A nanobody against a DUF2007 domain protein

The site on this DUF2007 domain-containing protein from Bacillota mixes greasy side chains with charged ones across two helices and a strand. A binder has to cover the nonpolar surface without stranding polar groups away from water. Nothing was measured in a lab: all structures were computed, and each effect was judged from the prediction.

Target sequence: MADQEWVELCQVTTEVEKGLIRSALEPYSIEVIFRSFLPSSVYPGLSPIKVFVPRKDLELARRVLAGNKGESGE

Starting nanobody: QVQLVESGGGLVQAGGSLKVSCAASGRTSGIALMAWFRQAPGKEREFVSGITRDGATLYADSVKGRFTISRDNTKNTVSLQMDSLKPEDTAVYYCAALVVFVSGSGRRNVKAYWGQGTQVTVSS

Backbone model:
Amino acid sequence: MADQEWVELCQVTTEVEKGLIRSALEPYSIEVIFRSFLPSSVYPGLSPIKVFVPRKDLELARRVLAGNKGESGE
Amino acid sequence: QVQLVESGGGLVQAGGSLKVSCAASGRTSGIALMAWFRQAPGKEREFVSGITRDGATLYADSVKGRFTISRDNTKNTVSLQMDSLKPEDTAVYYCAALVVFVSGSGRRNVKAYWGQGTQVTVSS
């Protein structure tokens, strides 16, 4: 795992969103990992959860998720 | 923001069929996945089915072969055709949308939005 380059795809804030992201990428065999600096159980909403995918999958993952230009949903 | 409205729930006999639909409105162009969840009394909300922006479909093992998800791309409407219904399919069915927002800096933020749910009751 440490020899694979992981790049940030997006940010989520809740455990439900983590599950949905993993589910959205699963049909395309895209692995995901999550990193958070602060425990969300103690500080909900203070630190977003970053979602990483392998660099080789970044463009496909972006196409699957397709985002529109705009402000964050908060 | 995104608003989701479910419809099509009701009472049906075991072995019967029912179709539920979810219409998305508002800032819908960022929807990456639309999904159905369900929650039976005394149980946790569970994933049922989903469809990605590209049209790839997902099903929980408990509904594979019986349920079919489809999407009307022109109207942001997703439907779940439920065949061979069983009493254990009785639940409130919730529509969910996973929405991607891209900020001015290019950062992608993801939020889930939920409908109010529609009741499906399968009698034995």
């Amino acid at each position: 795992m440490a020899d694979q380059e992981w790049v940030e795809l997006c940010q989520v804030t809740t455990e439900v969103e983590k599950g949905l992201i993993r589910s959205a990428l699963e049909p395309y065999s895209i692995e995901v990992i999550f990193r958070s600096f602060l425990p969300s159980s103690v500080y909900p909403g203070l630190s977003p959860i970053k979602v990483f995918v392998p660099r080789k999958d970044l463009e496909l993952a972006r196409r699957v998720l397709a985002g529109n230009k705009g402000e964050s949903g908060e | 923001q995104v608003q989701l409205v479910e419809s099509g729930g009701g009472l049906v006999q075991a072995g019967g069929s029912l179709k539920v639909s979810c219409a998305a409105s508002g800032r819908t162009s960022g929807i990456a996945l639309m999904a159905w969840f369900r929650q039976a009394p005394g149980k946790e909300r569970e994933f049922v089915s989903g469809i990605t922006r590209d049209g790839a479909t997902l099903y929980a093992d408990s509904v594979k072969g019986r349920f079919t998800i489809s999407r009307d791309n022109t109207k942001n409407t997703v439907s779940l055709q439920m065949d061979s219904l069983k009493p254990e399919d009785t639940a409130v069915y919730y529509c969910a949308a996973l929405v991607v927002f891209v900020s001015g800096s290019g950062r992608r933020n993801v939020k889930a939005y939920w409908g109010q749910g529609t009741q499906v009751t399968v009698s034995s």

Numbering runs sequentially along each chain rather than by an antibody scheme. Every swap was in the nanobody and was made on the incumbent, the best design so far.

Trial 1 combined L58P, F101Y and V110L. L58 in CDR2 lay against target S23 and P27. In CDR3, F101 touched the target's tail, while V110 packed on target C10, V12 and I21 and formed a backbone hydrogen bond with Q11. Predicted affinity was far lower, and no reliable pose emerged. Proline may have distorted CDR2, but the swaps could not be separated.

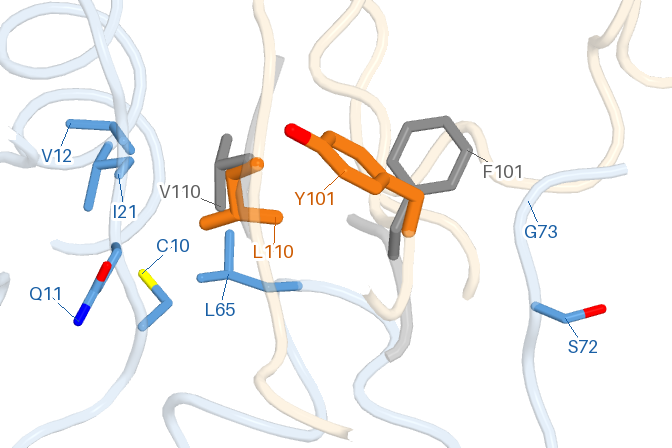
V110L and F101Y near target C10, V12, I21 and S72, with old side chains gray, new ones orange and target residues blue. The close-ups each come from a single predicted structure, whose polar contacts are dashed; the text counts only contacts that most of the models share.

Trial 2 tried G30L, F101I and V110L, the first replacing a CDR1 glycine that grazed target A66 and N68. The variant ranked lower, with an uncertain pose. Both trials included V110L, hinting that leucine fitted poorly by the target strand, though neither isolated it.

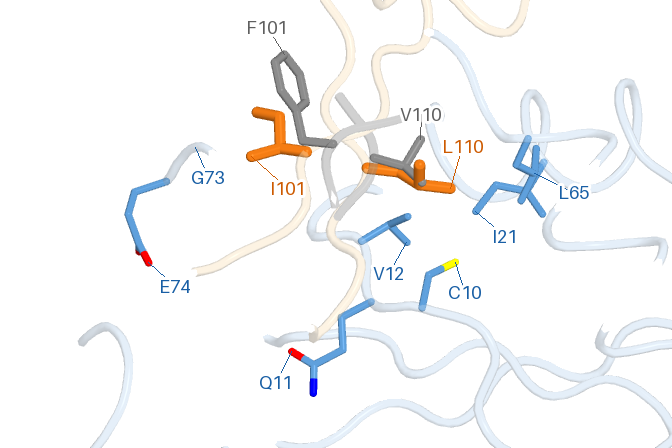
V110L and F101I with target C10, V12, I21 and G73.

Trial 3 made D54G, R108V and V110T. D54 in CDR2 brushed target Y28 and V64. R108 in CDR3 packed on target C10 and, despite their like charge, R62, and its backbone bonded to Q11. The set was predicted to be strongly deleterious and gave no dependable pose. Threonine's hydroxyl among nonpolar neighbours may have outweighed any relief of repulsion.

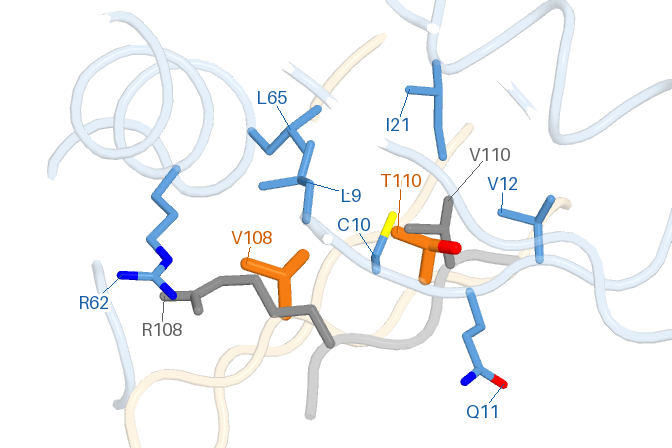
V110T and R108V with target C10, Q11, I21 and R62.

Trial 4 brought A32S, L33A and N109I. In CDR1, A32 rested on target L65 and L33 on L20 and A24, while N109 in CDR3 skimmed target Q11. This design came out behind in the prediction and could not be placed confidently. Both CDR1 swaps reduced nonpolar character opposite the helices, a plausible cost.

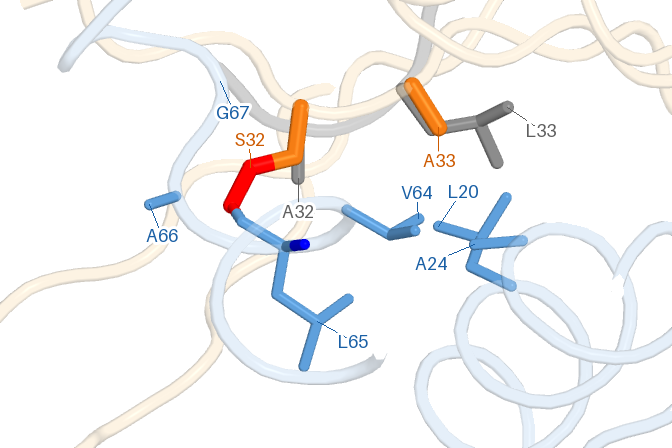
A32S and L33A with target L20, A24 and L65.

Trial 5 was V102T alone, at a CDR3 valine that lay along target G67 to K69 and made backbone hydrogen bonds to N68 and G70. It was predicted to destabilize the complex, and the pose became uncertain. Threonine nearly matches valine in shape, so added polarity was the likely problem.

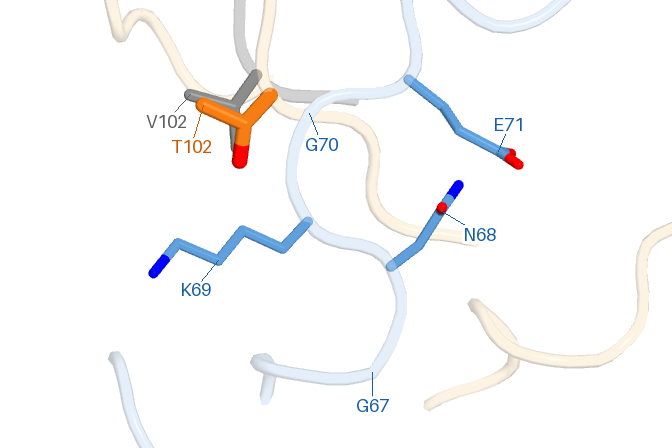
V102T beside target G67, N68 and K69.

Trial 6 tested K111E, reversing a CDR3 charge in light contact with target E17, G73 and E74. The variant ranked far lower and lacked a trustworthy pose. In this design, the new carboxylate may have been repelled by the two target glutamates.

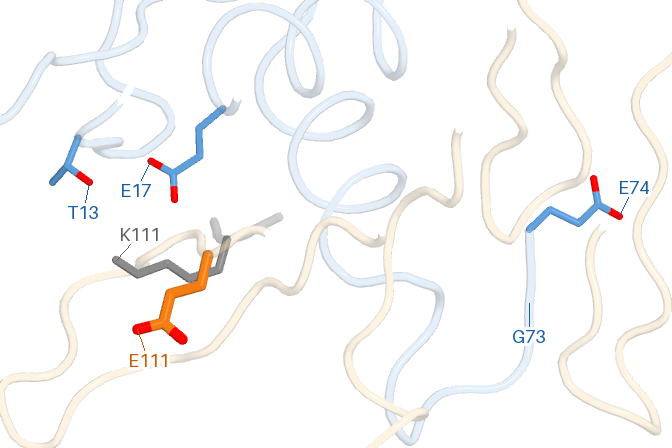
K111E with target E17, G73 and E74.

Trial 7 combined G30S, L33F and T57Y. G30 grazed target A66 and N68, L33 covered L20 and A24, and T57 in CDR2 had no consistent contact. Predicted affinity was far higher, and this became the incumbent. F33 kept leucine's partners and added target S23, which framework F47 now also reached. Y57 brushed target P27, S30 made no lasting contact, and binder S29 lost its hydrogen bond to target N68. A broad ring covering more helix is an attractive explanation, but the credit belongs to the set.

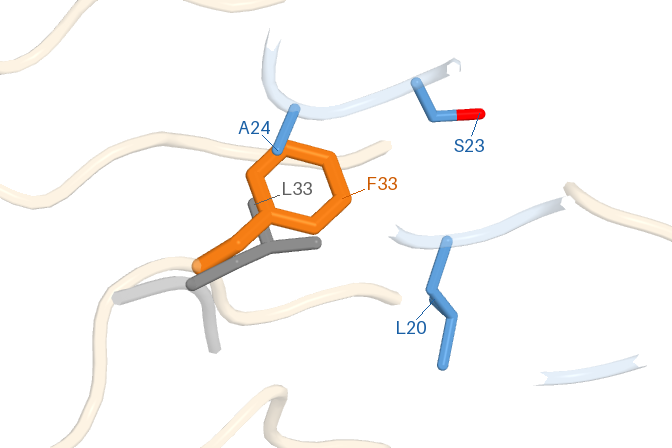
L33F against target L20, S23 and A24.

Trial 8 made the single swap R107I, at a CDR3 arginine that leaned on target Q11. It was predicted to be beneficial and was carried forward. The pose shifted, with I107 settling against target L9, C10 and L65, and binder R53 hydrogen bonding to the backbone of target V64. Binder R108 lost its hold on target C10 and Q11 but also its closeness to R62. A branched hydrocarbon probably suited this nonpolar patch better than arginine, and reduced repulsion may have helped.

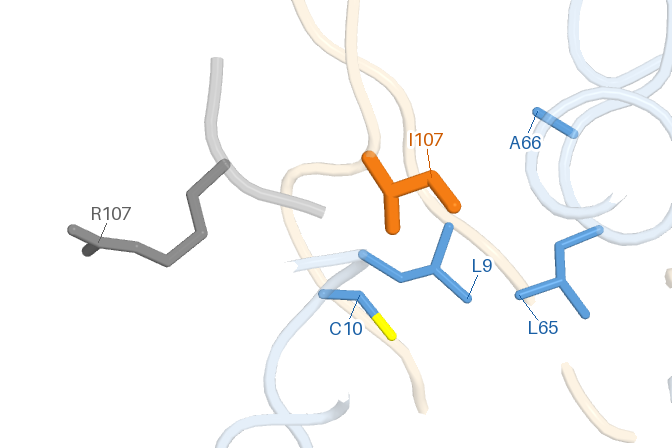
R107I with target L9, C10 and L65, the old binder superposed on the new pose.

Trial 9 combined F101N, K111E and A112H in CDR3. By now F101 had no steady partner, K111 only grazed target E17, and A112 bonded to E17 through its backbone. The design ranked higher and took over as incumbent. H112 packed on target T14, V16 and E17 and hydrogen bonded to E17, while N101 stayed free and E111 remained a marginal contact. Histidine's added reach may explain the gain, although it was not isolated. K111E, so costly in the earlier prediction, may have been tolerated because target E74 was no longer in contact, or offset by the other swaps.

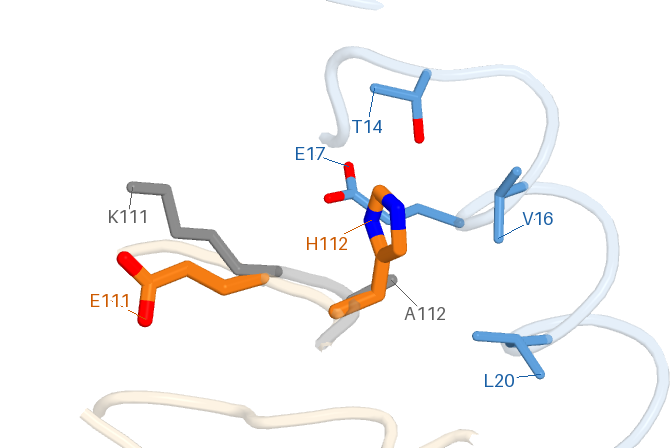
A112H and K111E with target T14, V16 and E17.

Trial 10 was L98F, at a CDR3 leucine seated on target L20 and I21. It came out far behind in the prediction. F98 touched target E17 instead, and the pose shifted: binder F33 and F47 left target S23, and framework F37 left L20. The ring was probably too bulky for the leucine's place.

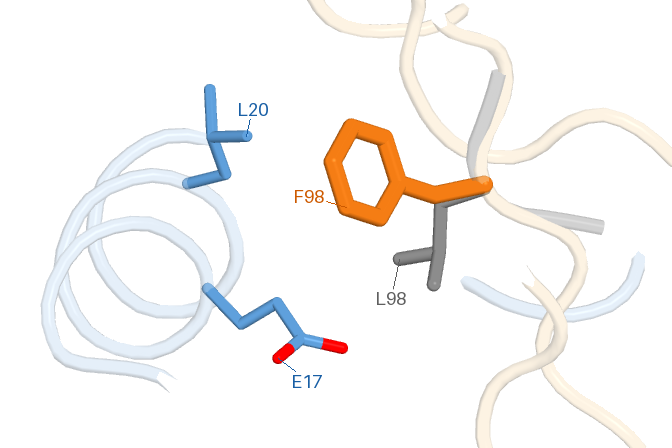
L98F with target E17 and L20, the old binder superposed on the new pose.

Trial 11 introduced S105W at a CDR3 serine without a regular target contact. The swap was predicted to be neutral, so the incumbent stayed. The tryptophan lay against target G70, apparently gaining little from a stretch likely to be flexible.

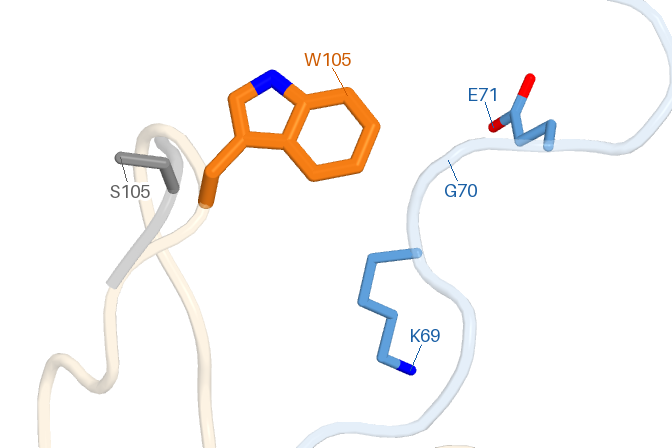
S105W near target K69, G70 and E71.

Trial 12 replaced the same unengaged serine with glycine, S105G. Predicted affinity was essentially unchanged, and serine was kept. G105 brushed target K69 and G70, and binder V100 picked up target A66. With both extremes of size tolerated, this side chain seemed to matter little.

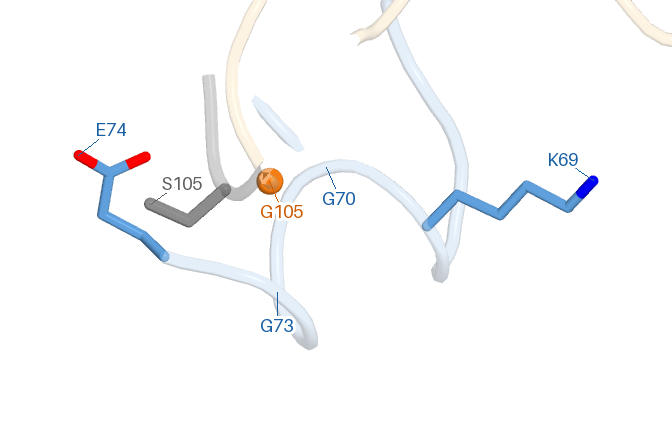
S105G near target K69 and G70.

Trial 13 made S30A, R53K and V100E. S30 was unengaged, R53 in CDR2 skimmed target R63 through G67, and V100 in CDR3 packed on target L65. The set was predicted to destabilize the complex severely, leaving no reliable pose. A charge placed against leucine was my main suspect, though lysine also lacks arginine's range of hydrogen bonds.

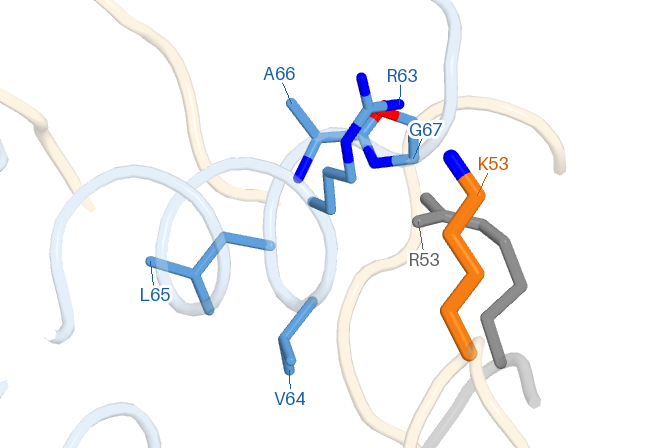
R53K near target R63 to G67, the variant superposed on the earlier design's pose.

Trial 14 tried F33N, T52I and V100L. F33 covered target L20, S23 and A24, and V100 met L65. T52 in CDR2 packed on target A24 and Y28 and hydrogen bonded to the tyrosine. The variant ranked far lower, its placement uncertain. Losing both an aromatic surface and a hydroxyl could account for that, with V100L's share unknown.

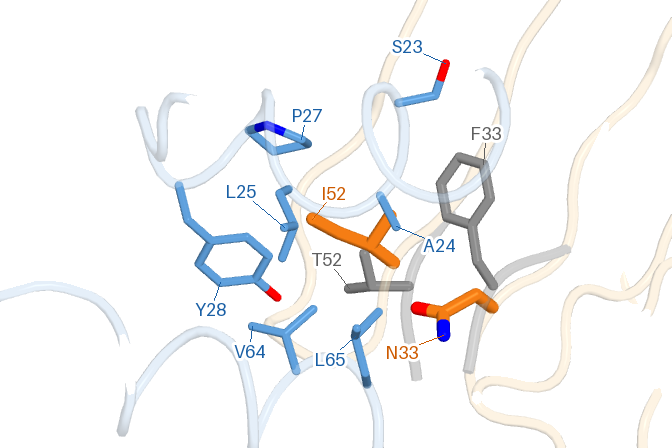
F33N and T52I with target S23, A24 and Y28, the variant superposed on the earlier design's pose.

Trial 15 combined A32I, A35Y and T52I. The CDR1 alanines touched target L65 and, lightly, L20, respectively, and T52 held its bond to target Y28. These swaps were predicted to be highly deleterious, and no convincing pose was found. Enlarging both alanines may have crowded the interface, while isoleucine again removed the hydroxyl.

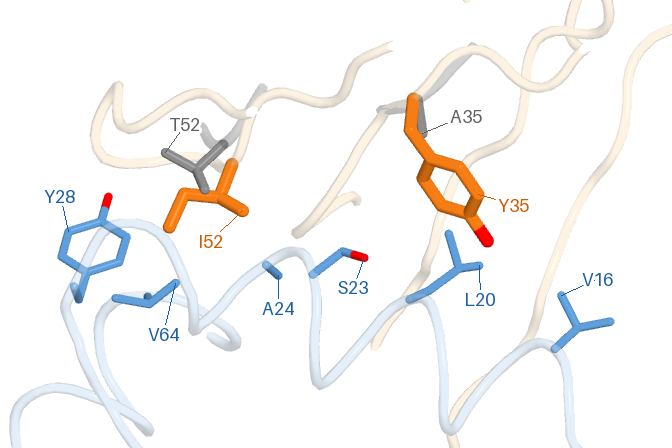
T52I and A35Y with target L20, A24 and Y28, the variant superposed on the earlier design's pose.

Trial 16 made F33W, R53N and H112N. F33 lay across target L20, S23 and A24, R53 grazed R63 through G67, and H112 engaged T14, V16 and E17. Predicted affinity was much lower, without a dependable pose. Tryptophan may have been too large or the asparagines too short, but no contacts were available to decide.

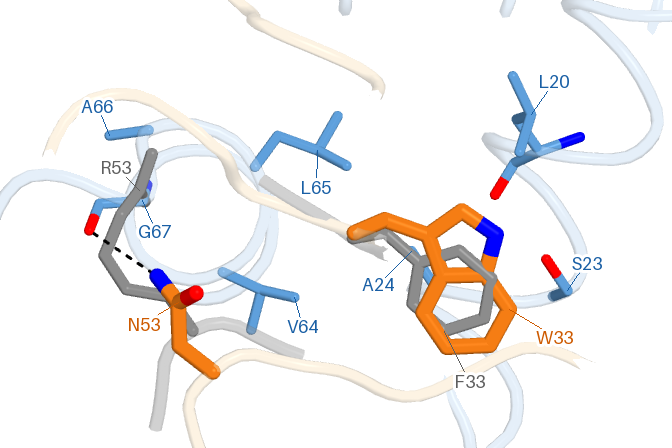
F33W and R53N with target L20, A24, V64 and L65.

The best design overall came from trial 9 and carried G30S, L33F, T57Y, F101N, R107I, K111E and A112H. It ranked far above the start, with a confidently predicted interface.

Final nanobody: QVQLVESGGGLVQAGGSLKVSCAASGRTSSIAFMAWFRQAPGKEREFVSGITRDGAYLYADSVKGRFTISRDNTKNTVSLQMDSLKPEDTAVYYCAALVVNVSGSGIRNVEHYWGQGTQVTVSS

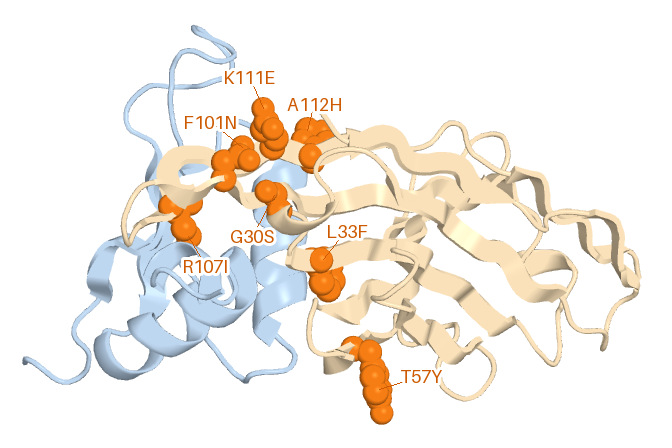
The final complex, with the target pale blue, the binder pale orange and side chains that differ from the start as orange spheres.

The predictions favor well-fitted nonpolar side chains over this target's hydrophobic surface. Single swaps supported isoleucine at binder 107 against target L9, C10 and L65, leucine rather than phenylalanine at 98 against L20 and I21, and, in the starting design, valine over threonine at 102. Binder 105 was indifferent to the sizes tried.

Combined swaps pointed less firmly to phenylalanine at binder 33 over target L20, S23 and A24, valines at 100 and 110, and small residues at 32 and 35. They also favored polar groups with a specific partner: binder T52 for target Y28, and H112 for target E17. Framework F37, F47 and W114 completed the cover of the helix bearing target V16, L20 and S23. The models argue against extra bulk at snug positions, polar groups on nonpolar patches, and an acidic residue at binder 111 when it faces both target E17 and E74.